A nanobody against a gammaproteobacterial DUF465 protein

The surface that the nanobody covers is helical, with acidic and basic side chains set among leucines and methionines. It belongs to a DUF465 domain-containing protein from Gammaproteobacteria, and the sequence used may be a single domain of that protein. All structures and binding outcomes here are computed, and none is measured.

Target sequence: MQVIKIARLLGKYLERGRQRGKDELEAIDQLLHRLEGRRDHLQHRLLTEKRACKQKRLKAELKIVEMKLKKGMKRRQAFSKVEHR

Starting nanobody, 125 residues: EVQLVESGGGLVQPGGSLRLSCAASGVTIRNNPVGWFRQAPGKGREFVATHSSGRYISRTNYADSVKGRFTISRDNAGNSVYLQMNSLRAEDTAVYYCLFLGLVNEENLEWERYWGQGTQVTVSS

Structure prediction before any mutation:
Amino acid sequence: MQVIKIARLLGKYLERGRQRGKDELEAIDQLLHRLEGRRDHLQHRLLTEKRACKQKRLKAELKIVEMKLKKGMKRRQAFSKVEHR
Amino acid sequence: EVQLVESGGGLVQPGGSLRLSCAASGVTIRNNPVGWFRQAPGKGREFVATHSSGRYISRTNYADSVKGRFTISRDNAGNSVYLQMNSLRAEDTAVYYCLFLGLVNEENLEWERYWGQGTQVTVSS
């Protein structure tokens, strides 16, 4: 196989890898957007809730959503670093 | 220590305007929900307006009774929240409270509500 053909195939492979990484980053951003929407909804309910038992439940739900947001942001940051390698 | 200090209340005629301010200290309002509530004499505390912002969502919510007349805003650099109140009516008479929802323990991921002391708004002829 000629060196030119090998270089062309490698270029195509790298381009596919960049596109796949770009698609996964967009998917992570869509998930983070949905999680922020969920957090916003729960925050509004917590701000307006008068009953202590319901406030406690809402805080527990917010903790779970916040944990997922932290994990998703870490994953997003990792993809961004790989993308700029 | 978290402190929220409201100001800008007073006596105003129907149709008038007031601008309330809430200065926060001991906590940063950036990326945290803030809001305004009010309590009329003999009634429970009522939601007025909230503002939240994040990486993907910036959302403002108003109670139906104030929509189109009141505007919430914030200044993250000045750590302050505002409520512009226009076209005031007698039923807007209340003590107005600033509210902050903060994530106070990153390891435990616990959210807490912080209230100001309140500022009186009286709408009367």

Numbering runs sequentially along each chain and follows no antibody scheme. In the starting model, the binder's CDR2 lies along the target from D29 to D40, CDR1 and the framework meet the stretch from Q43 to T48, and CDR3 reaches from there across to M67. Each candidate carries one replacement in the binder and is compared with the reference, the best design up to that point.

The first candidate carries P33L, in CDR1, and its predicted engagement of the target intensifies. Proline touches only the target's Q43, whereas leucine also reaches H44 and L47. Nearby, the binder's T50 gains a hydrogen bond to H44, although its L101 loses touch with L47. The longer nonpolar side chain probably fills space that proline leaves open. This candidate becomes the reference.

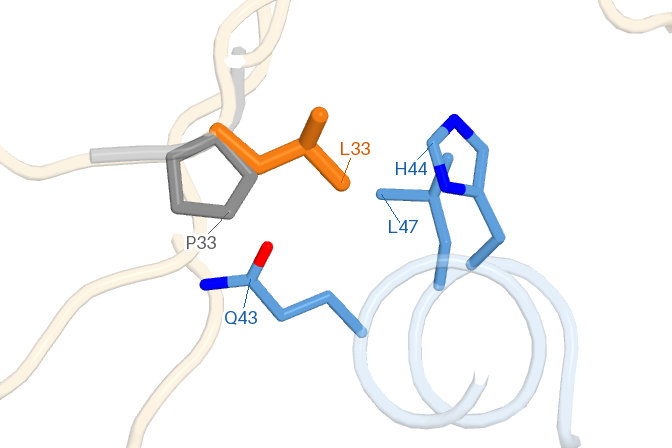
P33L beside target Q43, H44 and L47, with the old side chain in gray, the new one in orange and target residues in blue. Only one of the repeated predictions is pictured each time, with dashes for its possible hydrogen bonds; the discussion ignores those that don't recur across predictions.

With L103H, in CDR3, predicted binding resembles that of the reference. Leucine rests against the target's E66, and histidine keeps that contact while adding a hydrogen bond. The binder's E110 also gains a salt bridge to K63. These polar gains may only repay the cost of displacing water. The reference keeps L103.

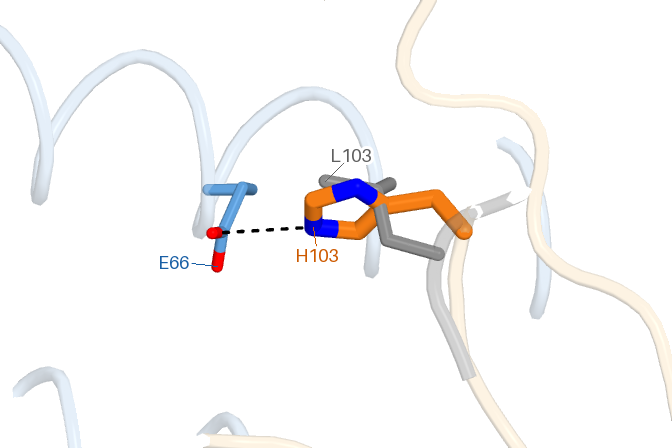
L103H next to target E66.

The L101Y candidate, also changed in CDR3, should bind the target more tightly than the reference. Leucine contacts the target's Q43 and L46, while tyrosine contacts Q43 and L47. Elsewhere, the binder's W111 gains a hydrogen bond to E66 and its L33 gives up L47. A broad ring with a polar tip plausibly suits this mix of glutamine and leucine. L101Y joins P33L in the reference.

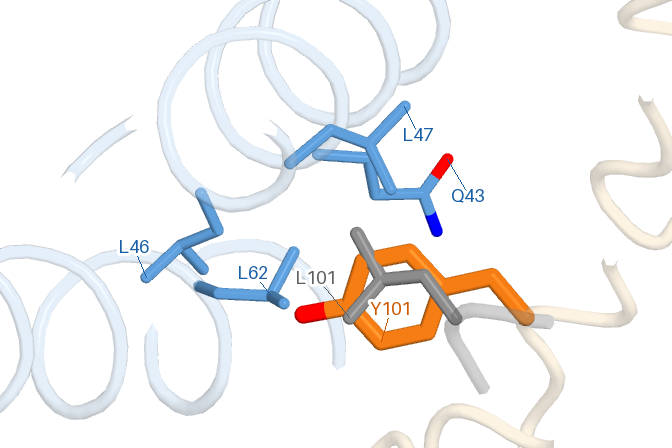
L101Y with target Q43, L46, L47 and L62.

With R55I, in CDR2, modelled engagement persists essentially unchanged. Both residues hydrogen-bond to the target's E36 through their backbone and lean on M73. Neither contact needs a positive charge, which may be why isoleucine serves equally. R55 stays.

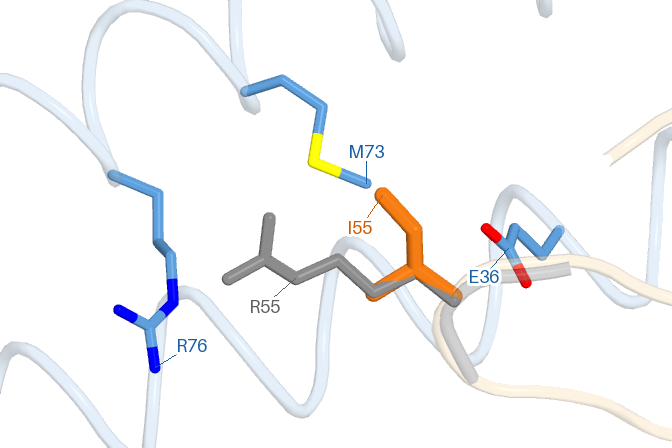
R55I near target E36, M73 and R76.

Next door, Y56L gives predicted binding that trails the reference by a wide margin. Tyrosine hydrogen-bonds to the target's D29 and spreads over D29, L32, H33, E36 and M73. Leucine retains only L32 and E36, including the backbone hydrogen bond to the latter. It appears too short to span this patch and has no hydroxyl to offer the aspartate. The replacement is dropped.

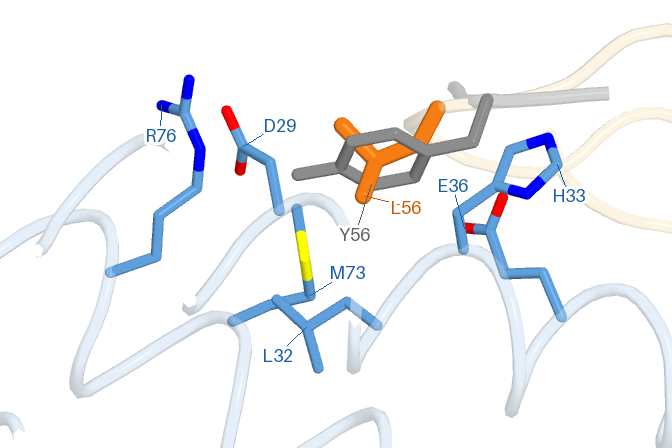
Y56L among target D29, L32, H33, E36 and M73.

The W111L candidate, in CDR3, should bind far less tightly than the reference. Tryptophan bridges the target's R39 and Q43 on one side and L62 and E66 on the other, donating a hydrogen bond to E66. Leucine touches L62, K63 and E66, but loses both that bond and the R39 and Q43 side. The position seems to need a large ring with a hydrogen-bond donor, and leucine is not kept.

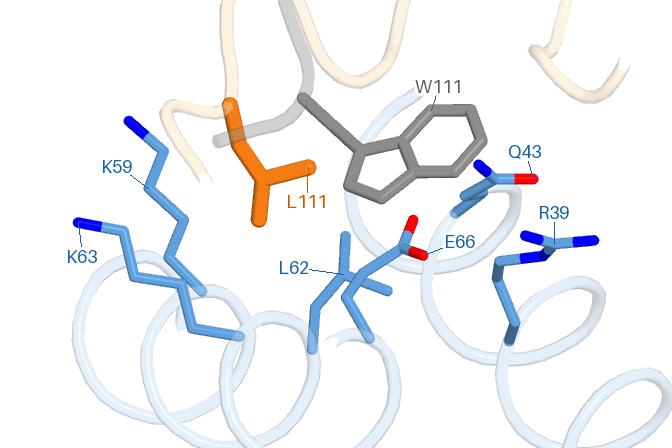
W111L with target R39, Q43, L62, K63 and E66.

With I57V, in CDR2, predicted engagement wanes. Valine preserves the backbone hydrogen bond and the side-chain contact with the target's E36, but no longer reaches D40. Isoleucine's extra carbon apparently supplies useful packing even against an acidic residue. I57 remains.

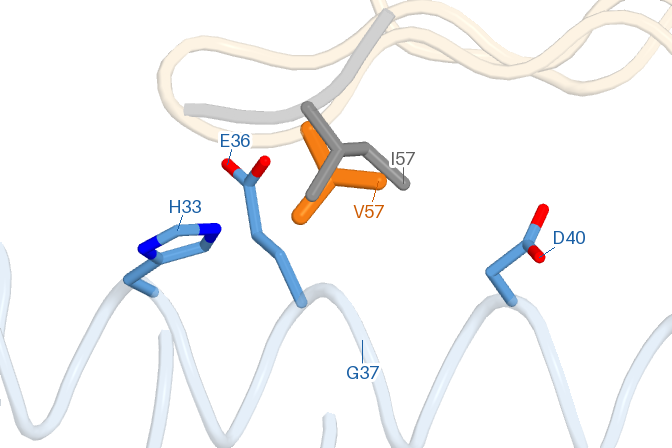
I57V beside target E36 and D40.

For L109Y, in CDR3, computed binding is on a par with the reference. Leucine sits against the target's E66 and M67, and tyrosine extends to K63 and K70 as well. The binder's N108 loses its backbone hydrogen bond to K63, which may offset the wider coverage. The reference is unchanged.

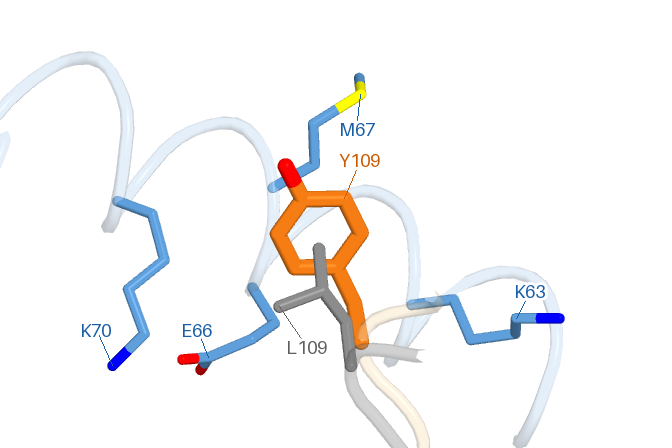
L109Y with target K63, E66, M67 and K70.

The S52P candidate, in CDR2, is expected to bind much less tightly than the reference. Serine hydrogen-bonds to the target's D40. With proline, the model cannot place the nanobody reliably, so the new contacts are unknown. Proline lacks the hydroxyl and restricts the backbone, and either could be responsible. It is set aside.

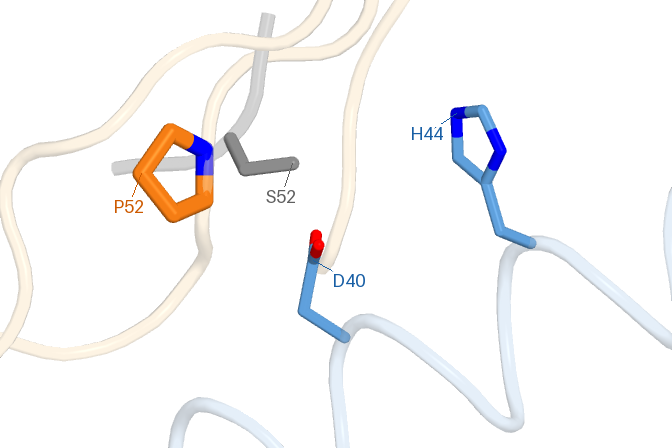
S52P near target D40 and H44.

With Y56N, predicted engagement falls sharply. No dependable arrangement of the complex emerges to compare with tyrosine's bond to the target's D29 and its broad packing. Taken with the leucine result, this suggests that neither a small polar group nor an aliphatic one can stand in for the long aromatic side chain. Y56 stays.

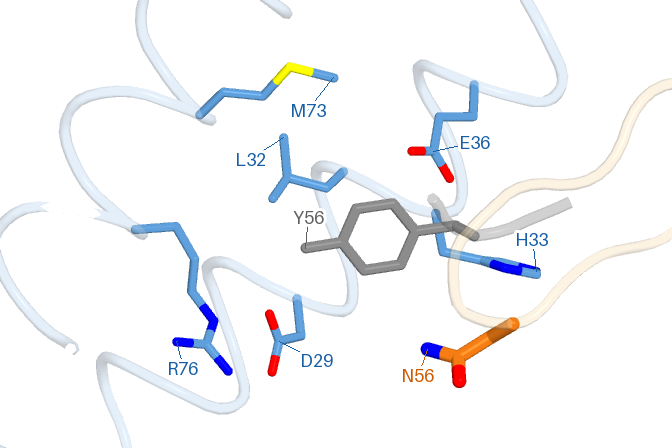
Y56N with target D29, L32, H33, E36 and M73.

For S52R, modelled binding falls far behind the reference. Arginine could in principle turn serine's hydrogen bond to the target's D40 into a salt bridge, but the position of the nanobody becomes too uncertain to read contacts. There may simply be no room for so long a side chain. Serine is retained.

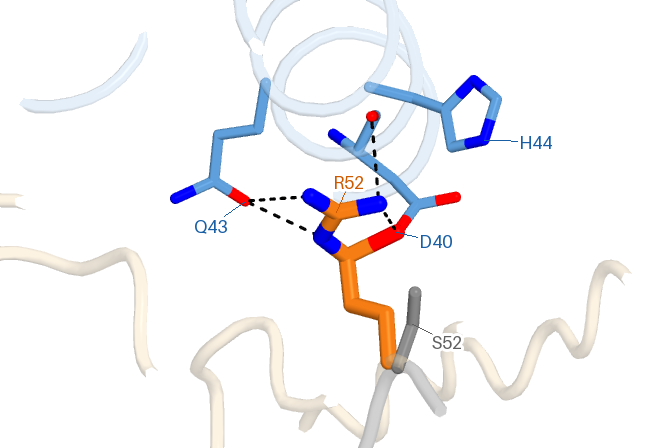
S52R near target D40, Q43 and H44.

The R59A candidate, in CDR2, should bind less tightly than the reference. Arginine forms a salt bridge with the target's D40, while alanine makes no lasting contact with the target. The hydrogen bond from the binder's W111 to E66 also disappears. The missing charge pair is the likeliest cause, and R59 is kept.

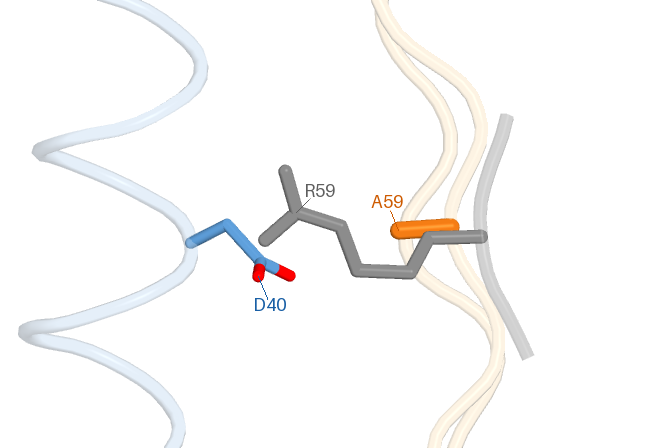
R59A opposite target D40.

With W111Y, predicted engagement strengthens. Tyrosine covers the same target residues as tryptophan, R39, Q43, L62 and E66, and hydrogen-bonds to R39 as well as E66. A hydroxyl can both donate and accept, whereas tryptophan's ring nitrogen only donates, so tyrosine seems the better fit between a base and an acid. The backbones of the binder's Y101 and E106 also gain hydrogen bonds to Q43 and K70, respectively, while N108 loses its bond to K63. The reference now carries P33L, L101Y and W111Y.

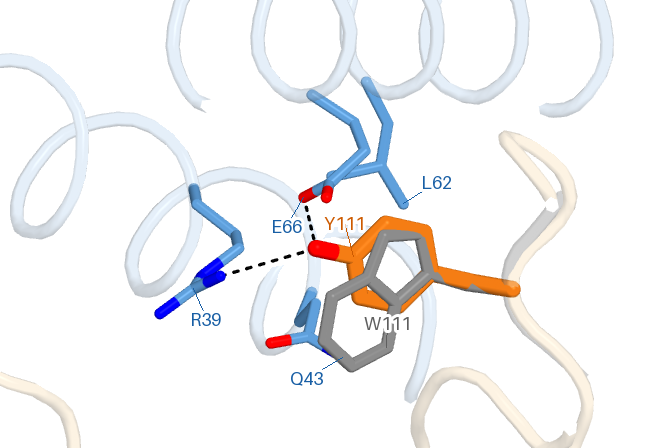
W111Y among target R39, Q43, L62 and E66.

For L33K, predicted binding trails that of the reference. Lysine keeps leucine's contact with the target's Q43 and adds a salt bridge to D40. However, the binder's T50 loses its hydrogen bond and packing with H44, and framework residue F37 parts from L47. The new charge pair seems not to compensate for these losses. L33 stays.

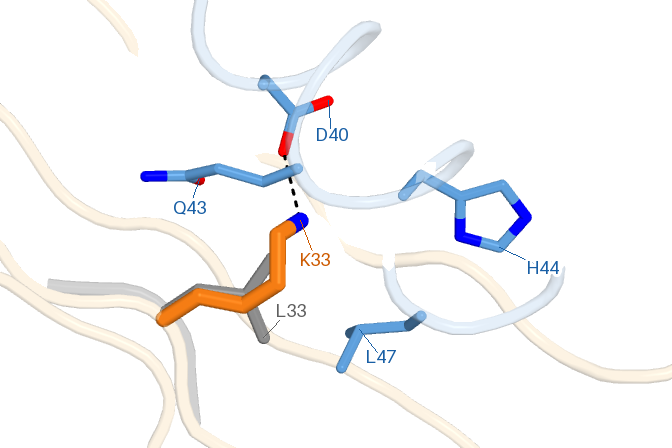
L33K with target D40, Q43, H44 and L47.

R55I, tried on the updated reference, should bind about as well as that reference does. Here arginine touches the target's R76, placing two positive charges close together. Isoleucine removes both the contact and the likely repulsion, while holding on to E36 and M73. The two effects may cancel, and the replacement is not adopted.

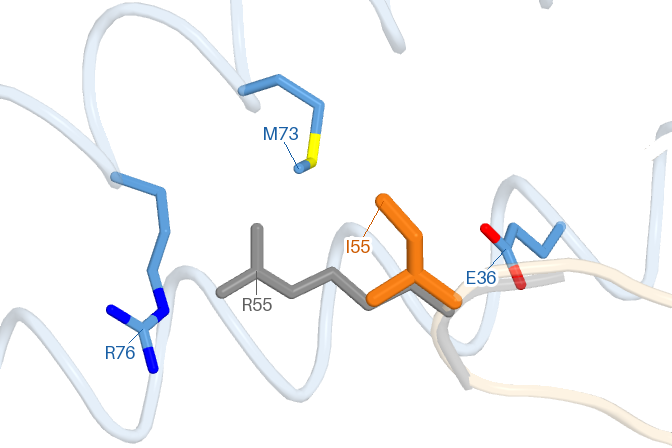
R55I on the updated reference, with target E36, M73 and R76.

With S52L, modelled engagement weakens greatly. Leucine presses against the target's D40 but cannot hydrogen-bond to it as serine does. The binder's I57 also loses D40, and its Y111 loses the bond to R39. As with proline and arginine, the result points to a tight site that suits a small hydrogen-bond donor. S52 remains.

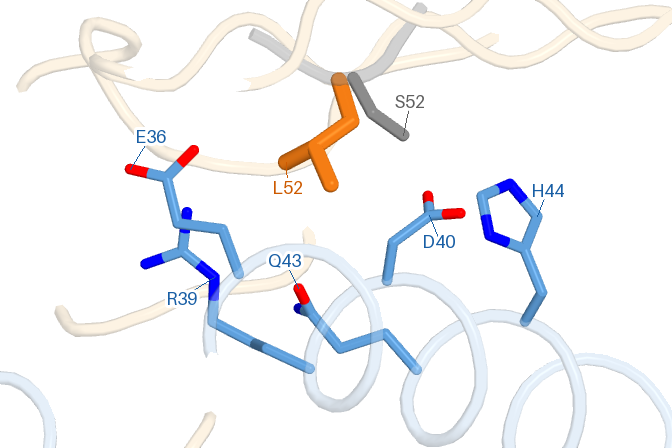
S52L with target R39, D40 and neighboring residues.

For R55E, computed binding falls short of the reference. Glutamate keeps the backbone bond to the target's E36 and the contact with M73, but forms no salt bridge with R76. Farther off, the backbone bonds from the binder's Y101 to Q43 and E106 to K70 are lost. Since neutral isoleucine is tolerated, the cost may come from placing a negative charge near E36. The reference stands.

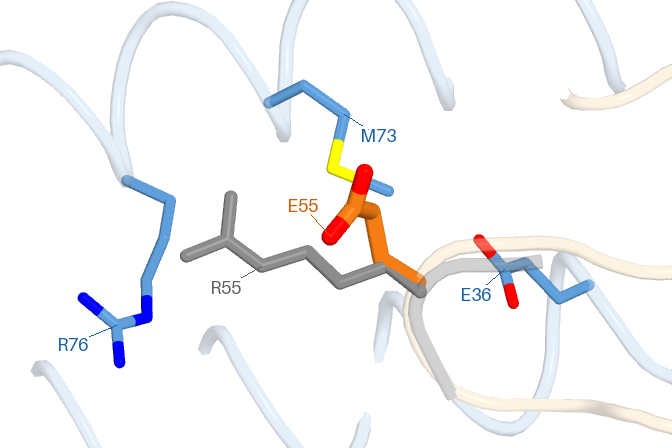
R55E near target E36, M73 and R76.

The L109F candidate is expected to bind less tightly than the reference. Phenylalanine touches the same target residues as leucine now does, K63, E66, M67 and K70. However, the binder's E110 loses its salt bridge to K63, and its Y111 loses hold of R39. The ring may nudge the loop, but tyrosine is tolerated on an earlier reference, so the contacts do not fully explain the result. L109 is kept.

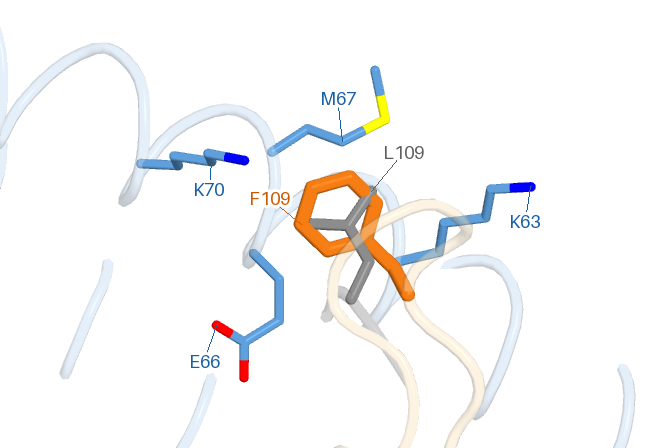
L109F against target K63, E66, M67 and K70.

With L33R, predicted engagement declines. Where leucine touches only the target's Q43, arginine forms a salt bridge with D40, hydrogen-bonds to Q43 and the D40 backbone, and contacts H44. Yet, as with lysine, the binder's T50 lets go of H44 and its F37 lets go of L47. A long cation here appears to gain its own contacts at its neighbors' expense. Leucine stays.

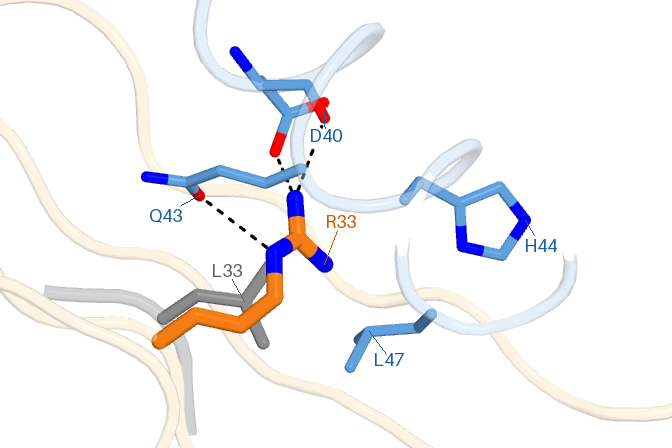
L33R with target D40, Q43, H44 and L47.

The best design overall combines P33L, L101Y and W111Y. It is predicted to bind far better than the starting nanobody, and its interface is modelled with confidence.

Final sequence: EVQLVESGGGLVQPGGSLRLSCAASGVTIRNNLVGWFRQAPGKGREFVATHSSGRYISRTNYADSVKGRFTISRDNAGNSVYLQMNSLRAEDTAVYYCLFYGLVNEENLEYERYWGQGTQVTVSS

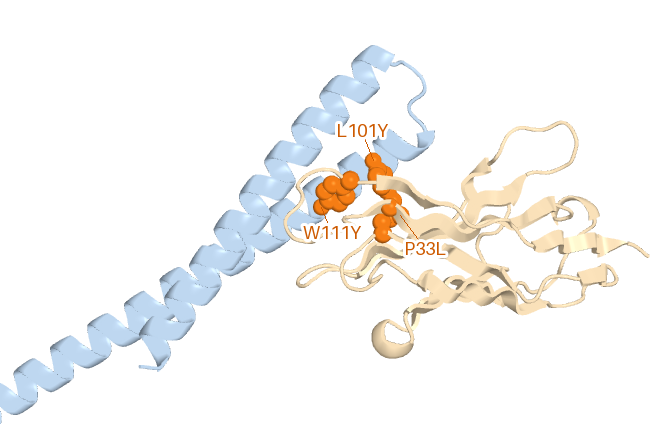
The whole final complex, with the target in pale blue, the binder in pale orange and the side chains that differ from the start as orange spheres.

For this target, the predictions favor a binder that keeps CDR2 closely fitted to the acidic stretch from D29 to D40. That means tyrosine at binder position 56 to span the patch and bond to D29, and a small serine at 52, isoleucine at 57 and a positively charged arginine at 59 around the target's D40. Over the target's Q43 and its neighbors, they favor uncharged bulk, with leucine at binder position 33 and tyrosine at 101. At 111 they favor an aromatic ring with a polar group, preferably tyrosine, which links the target's R39 and E66.

There is some latitude at binder position 55 for isoleucine, at 103 for histidine and at 109 for tyrosine, though none brings a predicted gain. The predictions argue most strongly against proline or bulk at 52, a smaller side chain at 56 and leucine at 111. They also disfavor trimming 57 or 59, glutamate at 55, phenylalanine at 109, and lysine or arginine at 33, where a new salt bridge comes with the loss of neighboring contacts.